The target is Probable acyltransferase, from Burkholderiaceae.

Target sequence: MNEKETEPSLDQHRFTVSFDEPMRMATGGTLARLDLAVETYGSLNDSRDNAIMICHGLTGNQNAAGAPLPGGPPQPWWQLAIGPGRMFDTDRYFIVCANVPGGCAGSTGPAATDPHTGQPFGMRFPRVTMADMADAWARLQDRLDIPRFRAAAGGCMGGFQVLEFARRHPSRLSCAIAISATPFTSAYTIALWELMRQAIYADPGWQGGDYYGQAQGPLAGMGLGAMIGSVLWLDRDTLAEKFGRRRADTPAADGGVPPPAFPAPEFAVEAFLARVRANASLRFDPNSLICLTKAMDLFDLADGYPDLSSGVSAIDKPVLLVSYESDWRYPRAEIARLADAIASNGTAVAHHHLTSPFGHGAYQFDVSALAPVVTGFLQAMS

Starting minibinder sequence: MTVKEIFEELMKKVKDGDDDADELFNMSFDILMRLQKGEGNLSPEDVDNYKRNVAFTLLKYYGFIF

Predicted starting complex, target first:
Amino acid sequence: MNEKETEPSLDQHRFTVSFDEPMRMATGGTLARLDLAVETYGSLNDSRDNAIMICHGLTGNQNAAGAPLPGGPPQPWWQLAIGPGRMFDTDRYFIVCANVPGGCAGSTGPAATDPHTGQPFGMRFPRVTMADMADAWARLQDRLDIPRFRAAAGGCMGGFQVLEFARRHPSRLSCAIAISATPFTSAYTIALWELMRQAIYADPGWQGGDYYGQAQGPLAGMGLGAMIGSVLWLDRDTLAEKFGRRRADTPAADGGVPPPAFPAPEFAVEAFLARVRANASLRFDPNSLICLTKAMDLFDLADGYPDLSSGVSAIDKPVLLVSYESDWRYPRAEIARLADAIASNGTAVAHHHLTSPFGHGAYQFDVSALAPVVTGFLQAMS
Amino acid sequence: MTVKEIFEELMKKVKDGDDDADELFNMSFDILMRLQKGEGNLSPEDVDNYKRNVAFTLLKYYGFIF
């Protein structure tokens, strides 16, 4: 197909930035040094004031747009949002996205070599937090010689990073865009992350996190995790509409029609989940899934403060908050509580509530309603 | 091809058990990009139906999208 020859270039660059200064984690551990895998799109202007920091979600990475990473998904996670004339317009903005510390796409994480032992960190990787990710973004900002981000933007875990960046580094950005990001991770969500982690722990291939260089990793555990993740992404009404009580299409092996064996799928939803499990891979590092979901569990903007308003009092730049009706993990009511807390400190904040058939994935895969909200906010801040 | 024709081909490949996950992912994004541009003069109900089926396709083949 010849269509790529006629499309404008994203001006995509892919590189690693290394910091020899140790990074002390909020939880007390230390990384002796930090590597960040980075992608950029577009170009930084002469005033160095058109940069937008994009913060990726749990299963994302620095490859937000453009040509995919080798071995990664064939379409980058925010491809629909980044490009000429898109929500993050590369004809206007310099877009920066880096793989988080603790990730598995080239930044320092569990798969990286521990310089003290010469072996992968595995589960010896220090406990990373969203605050640590925000501090890493400040280091990257200085290395790129960007005095102030025009905006920081992200959804889900990326929204947590944006909120931590805005409160820890308020002089380093002009505005913040947090999508599907509540002020804390609820006990219900912690429980569901724990189920995913326990699926990995129960897999003998996990080996306490020491599976690197082995023939097998915890693939079965990741398969169970993917099934749990599919249910987390979808809502009750979506499952009822798609599957109802329809039976699976299971061909008889011998022409007889006995009841299916207990492990065999009987309902269409079971067959769907069986396929999710069967398609699982180790493309995403299981130890990074453990590390990053633990980092999400620790996120609470009120922690260490008398209340939420106090916890966000350092956020003094305009904030756009977005919620989705079908996103039961990041409900409208909690995002409204965050908006009220920010507003109580005199900070400009807007909260938009959207609908989408994509559930939690809407900000990545259903950009049409999101784009005018984000674009309008960015234009108001120019 | 029209967005309707691409969608019908995608649903056929999924039903037939085609397991070229990257091809299905690329077809899914082509559909989403075209819907974003408003192609096909589709009813709101049809747009929602296409989006739901794309969502299930992505989860089925790439589970850790969330």

The structures and the effects on binding reported here are all computed estimates, and none has been tested by experiment.

Trial 1 introduced K51N + L58M into the starting design, the first reference. Both residues lay in the binder's helix 3. K51 packed against P357, F358 and D366 of the target and formed a salt bridge with D366, while L58 packed against the target's F365. Logged K51N + L58M. Predicted affinity for the target: far worse. The starting design was retained. The model did not place the variant reliably, so no new contacts could be read. Asparagine carries no charge to pair with D366, which may have contributed, but the two substitutions were not separated.

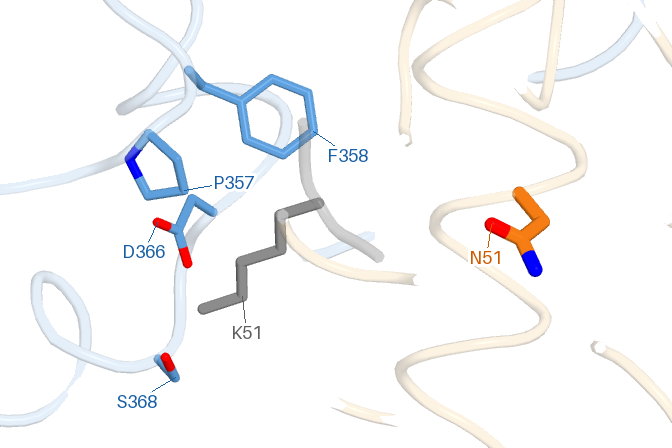
Close-up of K51N, with the variant laid onto the earlier design's pose, the old side chain in gray, the new one in orange, and target residues P357, F358, D366 and S368 in blue. Each close-up shows one of several predicted models, with close polar atoms joined by dashes; the text follows the consensus of the predictions, so the two can differ.

Trial 2 combined F29I + F64V. Binder F29, in helix 2, packed against target residues Q75, Q79, L80 and F365. F64, in the C-terminal loop, packed against T59, M196, M222, G225, A226 and L289, and its backbone hydrogen-bonded to T59. Binding by the F29I + F64V variant was predicted to be about the same as that of the best design so far, which was kept. I29 still packed against Q75 and F365, whereas V64 moved to W233 and lost the T59 hydrogen bond. Elsewhere, binder L59 gained S230, N26 lost its packing on P74, and A55 and F66 both lost W233. Both new side chains were still hydrophobic, which may explain why the predicted cost was small.

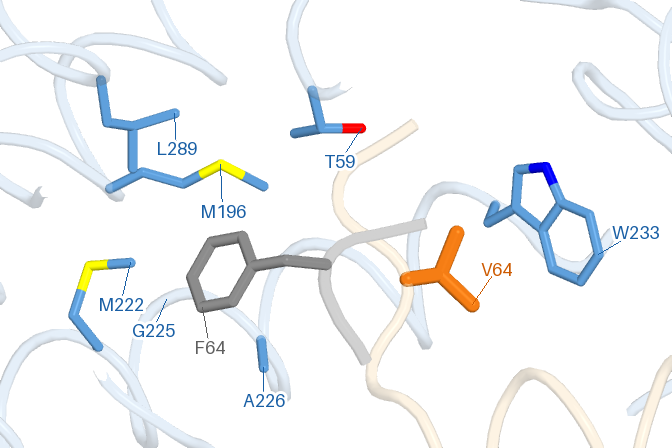
Close-up of F64V, with target residues T59, M196, M222, G225, A226, W233 and L289.

Trial 3 combined D19E + D22L. Binder D19, in a loop, made only slight contact with the target's R275; D22, in helix 2, packed against P74. Binding was evaluated for D19E + D22L, which was predicted to hurt binding severely. The best design so far did not change. No dependable pose was obtained, and the earlier contacts were too modest to account for so large a loss. D19E preserved the negative charge while D22L removed one, but the trial could not show which mattered.

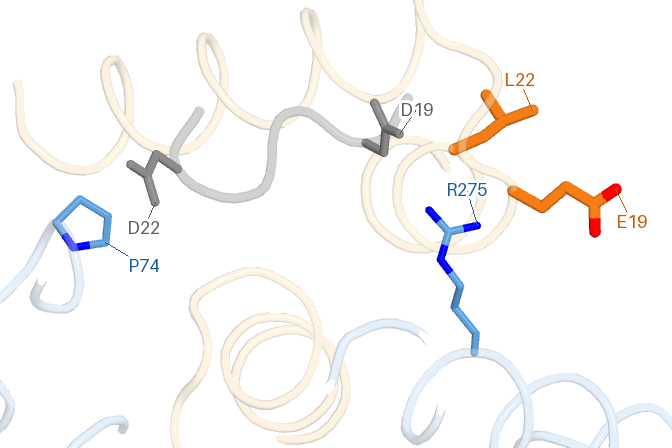
Close-up of D22L and D19E, with the variant laid onto the earlier design's pose and target residues P74 and R275 shown.

Trial 4 combined D22H + F66G. D22 again started from its packing on P74. F66, in the binder's C-terminal loop, packed against W233 and F365 of the target. Logged D22H + F66G. Predicted affinity for the target: far worse. The starting design remained the reference. The variant's position was too uncertain for its contacts to be described. Glycine has no side chain to replace the phenylalanine ring, a plausible source of the loss, though D22H was present as well.

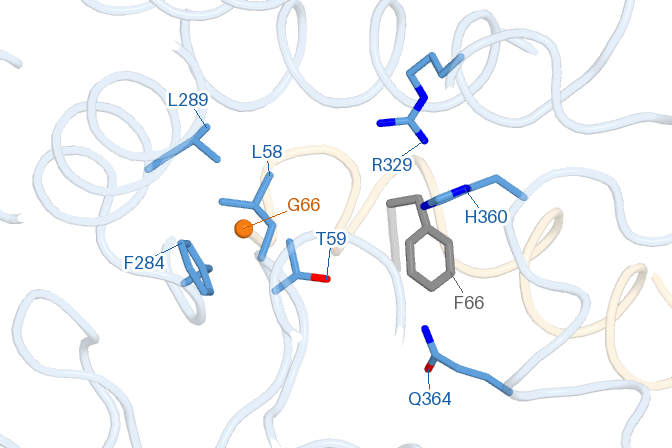
Close-up of F66G, with the variant laid onto the earlier design's pose and target residues L58, T59, F284, L289, R329, H360 and Q364 shown.

Trial 5 combined N26Q + I65L. Binder N26, in helix 2, packed against P74 and hydrogen-bonded to Q75. I65, in the C-terminal loop, packed against F365, with a hydrogen bond from its backbone to T59. Binding by the N26Q + I65L variant was predicted to be roughly equal to that of the best design so far, which stayed in place. Q26 kept the hydrogen bond to Q75, packed against that residue and added a hydrogen bond to the backbone of P74. L65 made only weak contact with T59, W233 and F365, and its backbone hydrogen bond was gone. A55 and F66 no longer packed against W233. Glutamine retains asparagine's amide group, so the gains at position 26 may have offset the losses around the loop.

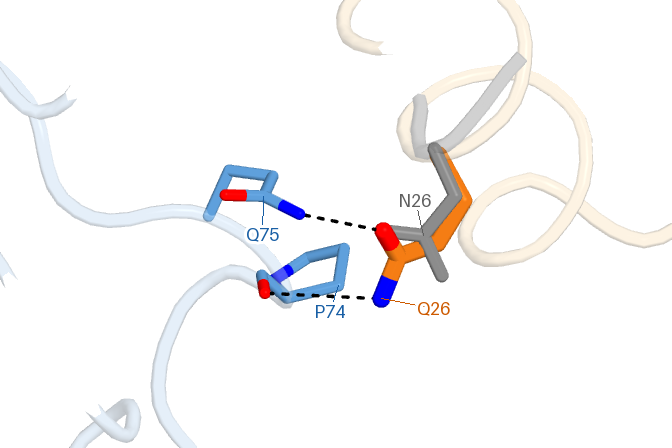
Close-up of N26Q, with target residues P74 and Q75.

Trial 6 combined K51Q + Y61N, both in helix 3. K51 packed against P357, F358 and D366 and paired with D366 in a salt bridge. Y61 packed against R275 and hydrogen-bonded to it. Binding was evaluated for K51Q + Y61N, which was predicted to hurt binding severely. The best design so far was unchanged. Q51 still packed against P357 and F358 but lost D366, while N61 formed a hydrogen bond with N279 instead of R275. Binder K60 now sat near R275, placing two positive charges close together, and F66 lost W233. Losing the charge pair with D366 probably contributed, although the effect of Y61N was not isolated.

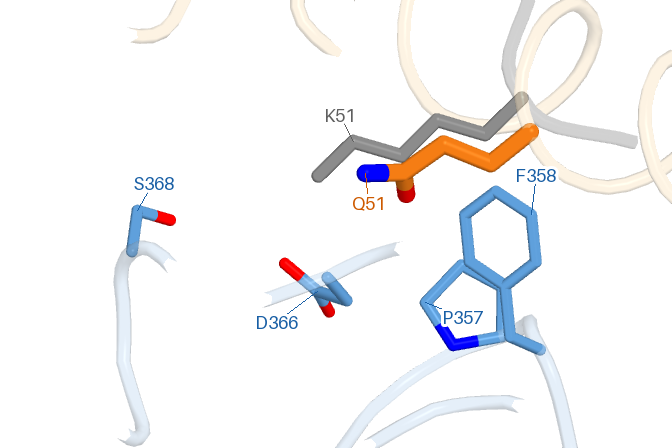
Close-up of K51Q, with target residues P357, F358, D366 and S368.

Trial 7 combined L32N + F56M. Binder L32, in helix 2, packed against L80, F358 and F365 of the target. F56, in helix 3, packed against L234, T238, K242, F243 and F272. Logged L32N + F56M. Predicted affinity for the target: far worse. The starting design was still the reference. The prediction gave no trustworthy placement from which to read contacts. Polar asparagine is a poor match for the hydrophobic surroundings of L32, a likely contributor, but F56M also changed a large contact.

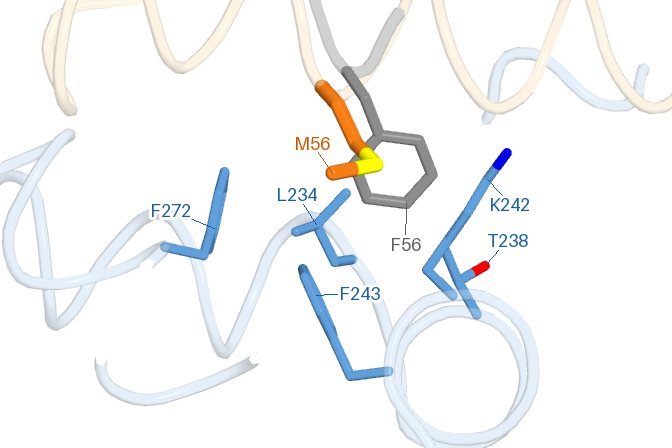
Close-up of F56M, with target residues L234, T238, K242, F243 and F272.

Trial 8 combined D22E + L32I + Q36Y, all in helix 2. D22 packed against P74, L32 against L80, F358 and F365, and the side chain of Q36 hydrogen-bonded to the backbone of L80. Binding by the D22E + L32I + Q36Y variant was predicted to trail far behind that of the best design so far, which was retained. Again the modeled position was unreliable. D22E kept the charge and L32I kept the hydrophobic character, so neither offers an obvious explanation. Q36Y was the largest change in size, but the contacts did not identify a cause.

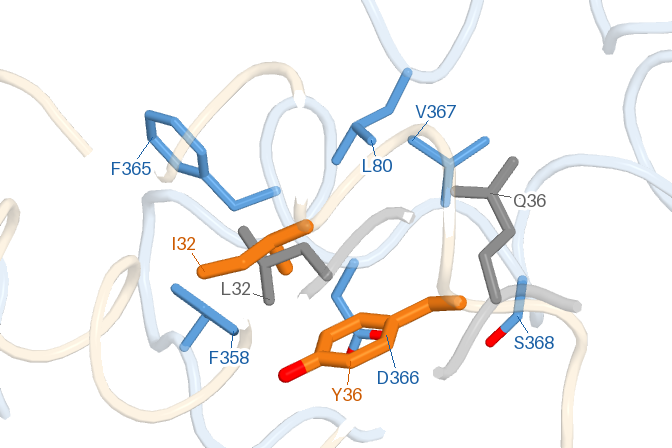
Close-up of L32I and Q36Y, with the variant laid onto the earlier design's pose and target residues L80, F358, F365, D366, V367 and S368 shown.

Trial 9 combined Q36M + K51V + F64Q. The starting contacts were the hydrogen bond from Q36 to the backbone of L80, the packing and D366 salt bridge of K51, and the broad packing of F64 with its backbone hydrogen bond to T59. Binding was evaluated for Q36M + K51V + F64Q, which was predicted to hurt binding. The best design so far remained unchanged. M36 packed against L80 and V367, and V51 kept P357 and F358 but lost D366. Q64 had only faint contact with T59 and S281, and A55 lost W233. Polar glutamine was probably a poor substitute for phenylalanine at position 64, although the missing salt bridge may also have contributed.

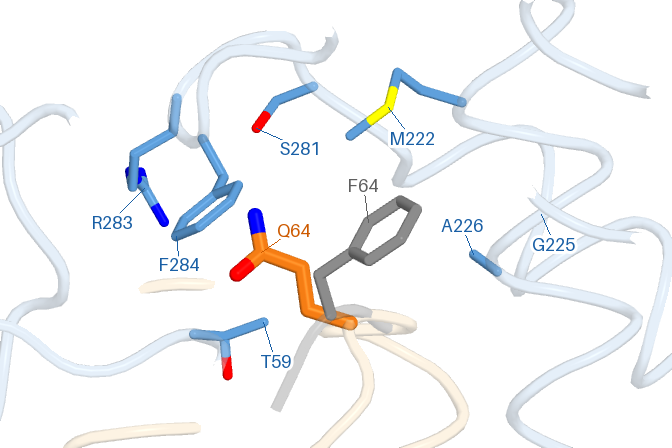
Close-up of F64Q, with target residues T59, M222, G225, A226, S281, R283 and F284.

Trial 10 combined F29S + L58Y. F29 packed against Q75, Q79, L80 and F365, and L58 packed against F365. Logged F29S + L58Y. Predicted affinity for the target: far worse. The starting design was kept. S29 packed against Q75 and hydrogen-bonded to it but lost the other three contacts, whereas Y58 still packed against F365. N26 lost its packing on P74, and Y61 its packing on R275. The small, polar serine could not replace the hydrophobic bulk of phenylalanine, which may explain part of the loss.

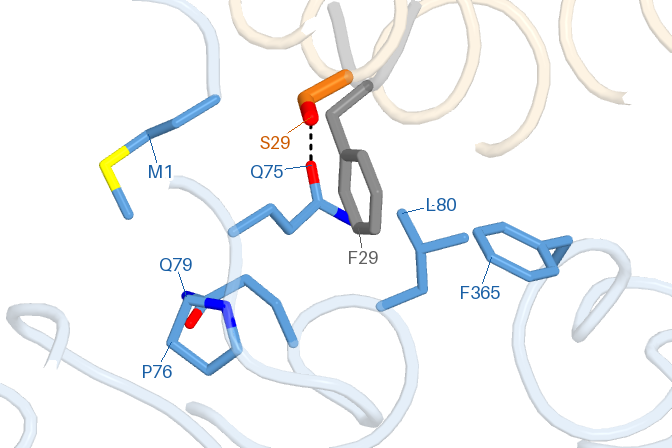
Close-up of F29S, with target residues M1, Q75, P76, Q79, L80 and F365.

Trial 11 combined A21F + F25E + K60E. In helix 2, A21 had no steady contact with the target and F25 packed against P74 and Q75. In helix 3, K60 packed against F272 and R275, with a backbone hydrogen bond to N279. Binding by the A21F + F25E + K60E variant was predicted to surpass that of the best design so far, and all three substitutions were carried forward. F21 packed against N279, and E25 kept both earlier contacts. E60 retained the contacts of K60 and added a salt bridge with R275. L59 gained S230, while Y61 lost its packing on R275 and F64 lost M196. Replacing a positive charge with a negative one beside R275 was a likely benefit, but the three effects were not separated.

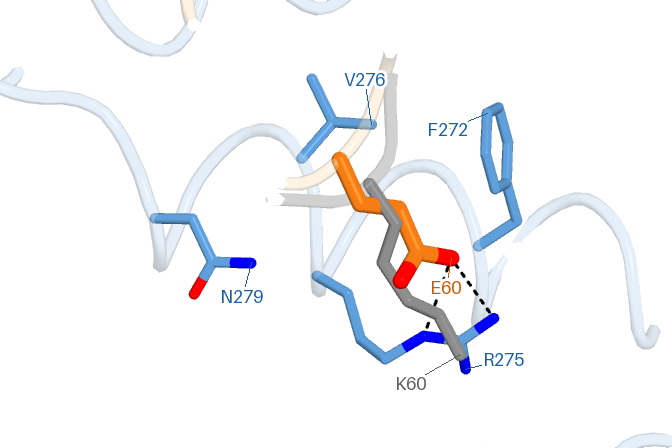
Close-up of K60E, with target residues F272, R275, V276 and N279.

Trial 12 added D48H + I65R to that design. D48, in helix 3, barely reached P357. I65 packed against F365 and now had its backbone hydrogen bond with W233. Binding was evaluated for D48H + I65R, which was predicted to help binding. Both substitutions were carried forward. H48 packed against P357 and hydrogen-bonded to E241. R65 kept the backbone hydrogen bond and packed against both W233 and F365. R52 gained packing on E241 and K242 but lost P357; Y62 gained P74, E60 lost F272, and F64 lost G225. Removing the negative charge of D48 near E241 may have helped, alongside the wider packing of R65.

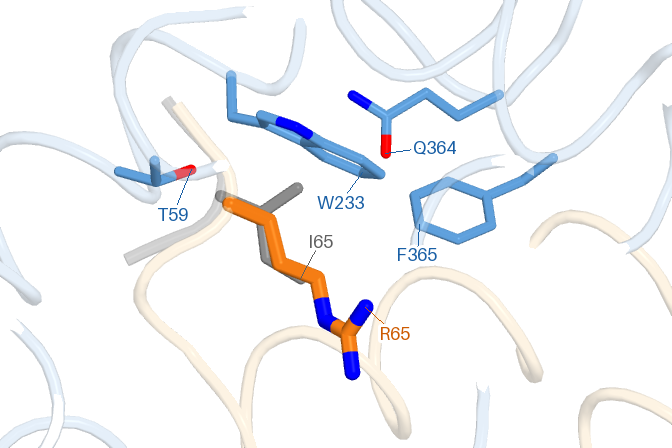
Close-up of I65R, with target residues T59, W233, Q364 and F365.

Trial 13 added R52L + F64P. R52, in helix 3, packed against T238, E241 and K242 and formed a salt bridge with E241. F64 packed against T59, M222 and A226, with its backbone hydrogen-bonded to T59. Logged R52L + F64P. Predicted affinity for the target: improved. Both substitutions were carried forward. L52 packed only against E241, without the salt bridge. P64 packed against A226, G229, S230 and W233 but lost the hydrogen bond to T59. Q36 gained S368, H48 gained packing on E241, and E60 regained F272; R65 lost W233, and F66 lost T59 and M196. The new nonpolar packing of P64 may have outweighed the lost salt bridge, though the pair was tested only together.

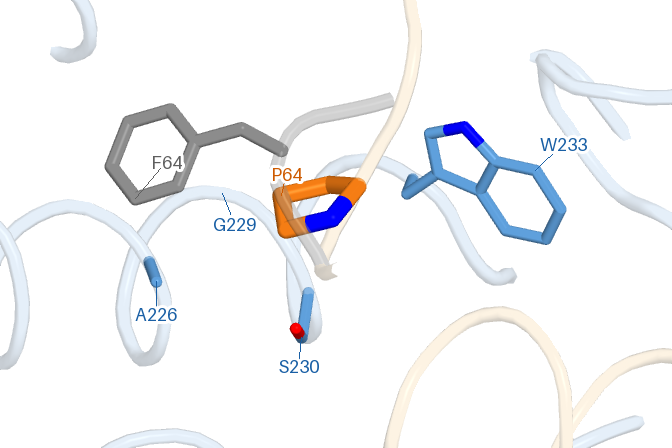
Close-up of F64P, with the old binder laid onto the new pose and target residues A226, G229, S230 and W233 shown.

Trial 14 combined K51E + L52A. K51 still had its packing on P357, F358 and D366 and its salt bridge with D366; L52 packed against E241. Binding by the K51E + L52A variant was predicted to trail that of the best design so far, which was retained. E51 packed against P357 and F358 but placed a negative charge near that of D366. A52 made only slight contact with P357. L59 gained S230, and H48 lost its packing on E241. Repulsion between E51 and D366 was a likely contributor, with the shorter side chain at position 52 a possible second.

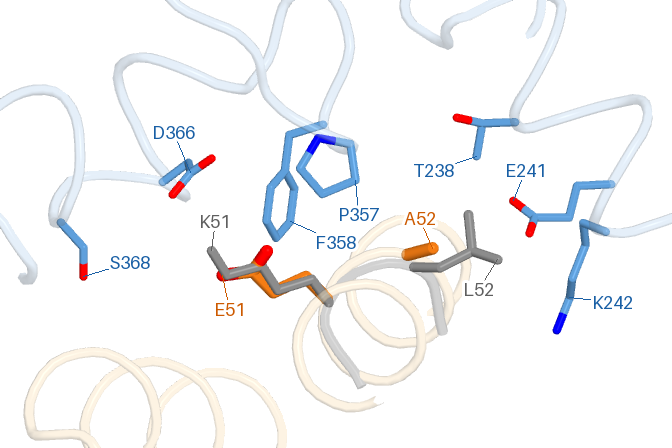
Close-up of K51E and L52A, with target residues T238, E241, K242, P357, F358, D366 and S368.

Trial 15 combined N53D + V54S, neighbors in helix 3. N53 hydrogen-bonded to the target's K242, and V54 lightly touched F358. Binding was evaluated for N53D + V54S, which was predicted to hurt binding. The best design so far was unchanged. D53 formed a salt bridge with K242, while S54 had no steady contact. L59 gained S230, but L32 lost F358, Q36 lost S368 and K51 lost P357. These scattered losses may have outweighed the new charge pair; the contacts did not settle which substitution was responsible.

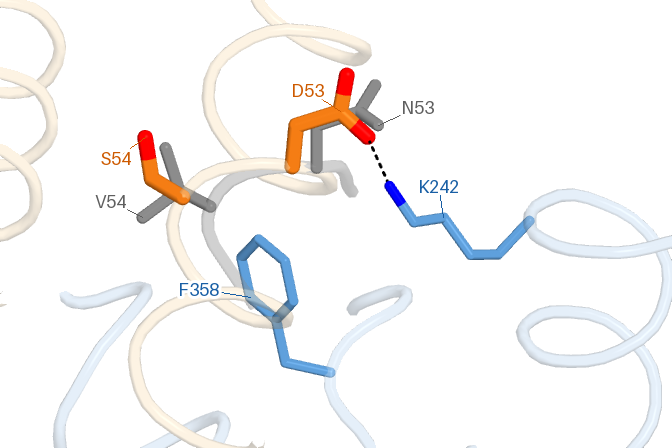
Close-up of N53D and V54S, with target residues K242 and F358.

Trial 16 combined F29A + Y62E. F29 packed against Q75, Q79, L80 and F365. Y62, in helix 3, packed against P73, P74 and R283. Logged F29A + Y62E. Predicted affinity for the target: worse. The best design so far was kept. A29 reached only Q75, and E62 had no steady contact. N26 lost P74, and Q36 exchanged its packing on V367 and S368 for L80. L59 gained S230 and Y61 gained N279. The loss of two aromatic side chains probably reduced packing, but their contributions were not separated.

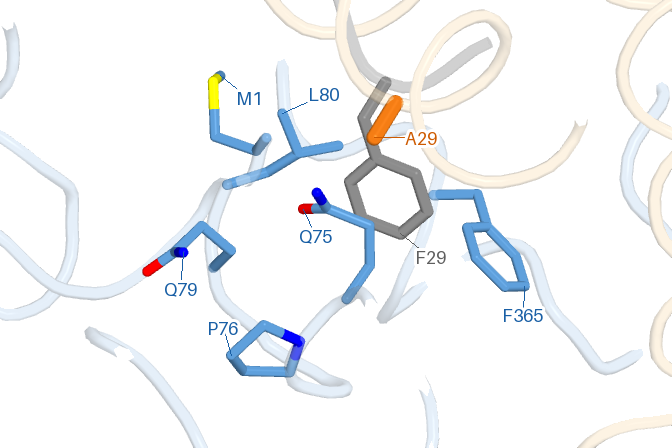
Close-up of F29A, with target residues M1, Q75, P76, Q79, L80 and F365.

The overall best was the design from trial 13, carrying A21F, F25E, D48H, R52L, K60E, F64P and I65R. It was predicted to bind far better than the starting design.

Final binder sequence: MTVKEIFEELMKKVKDGDDDFDELENMSFDILMRLQKGEGNLSPEDVHNYKLNVAFTLLEYYGPRF

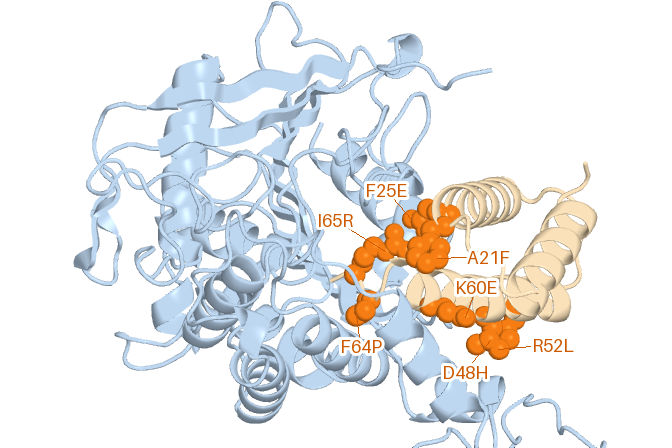
The whole final complex, with the target in pale blue, the binder in pale orange, and the side chains that differ from the start as orange spheres.

For this target, the predictions favored a hydrophobic core flanked by matched charges. In the final model, binder L32, F56, L58 and L59 supplied much of that core, meeting L80, L234, F272, F358 and F365 of the target. Asparagine at position 32 and methionine at position 56 failed together, and both methionine and tyrosine at position 58 appeared only in losing combinations. Position 29 favored a bulky hydrophobic side chain: isoleucine was tolerated alongside F64V, whereas serine and alanine each accompanied a loss.

In the C-terminal loop, the predictions favored keeping F66, which contacted W193, W233 and H360 in the final model; glycine there fared badly alongside D22H. Position 64 accepted valine and appeared as proline in an improved design, while glutamine belonged to a losing one. Position 65 accepted leucine, and arginine there was part of an improvement.

Charge mattered at the edges. Lysine at position 51 suited D366, and asparagine, glutamine, valine and glutamate all accompanied losses. Glutamate at position 60 suited R275, and histidine at position 48 suited E241. Leucine at position 52 was acceptable despite losing a salt bridge, but alanine was not supported. Y61 and Y62 were best retained, as were D22 and Q36, although the reasons at the last two remained unclear. The main things to avoid were small or polar replacements in the hydrophobic core and like charges facing D366 or R275. Because every trial combined substitutions, these preferences remain provisional for any single position.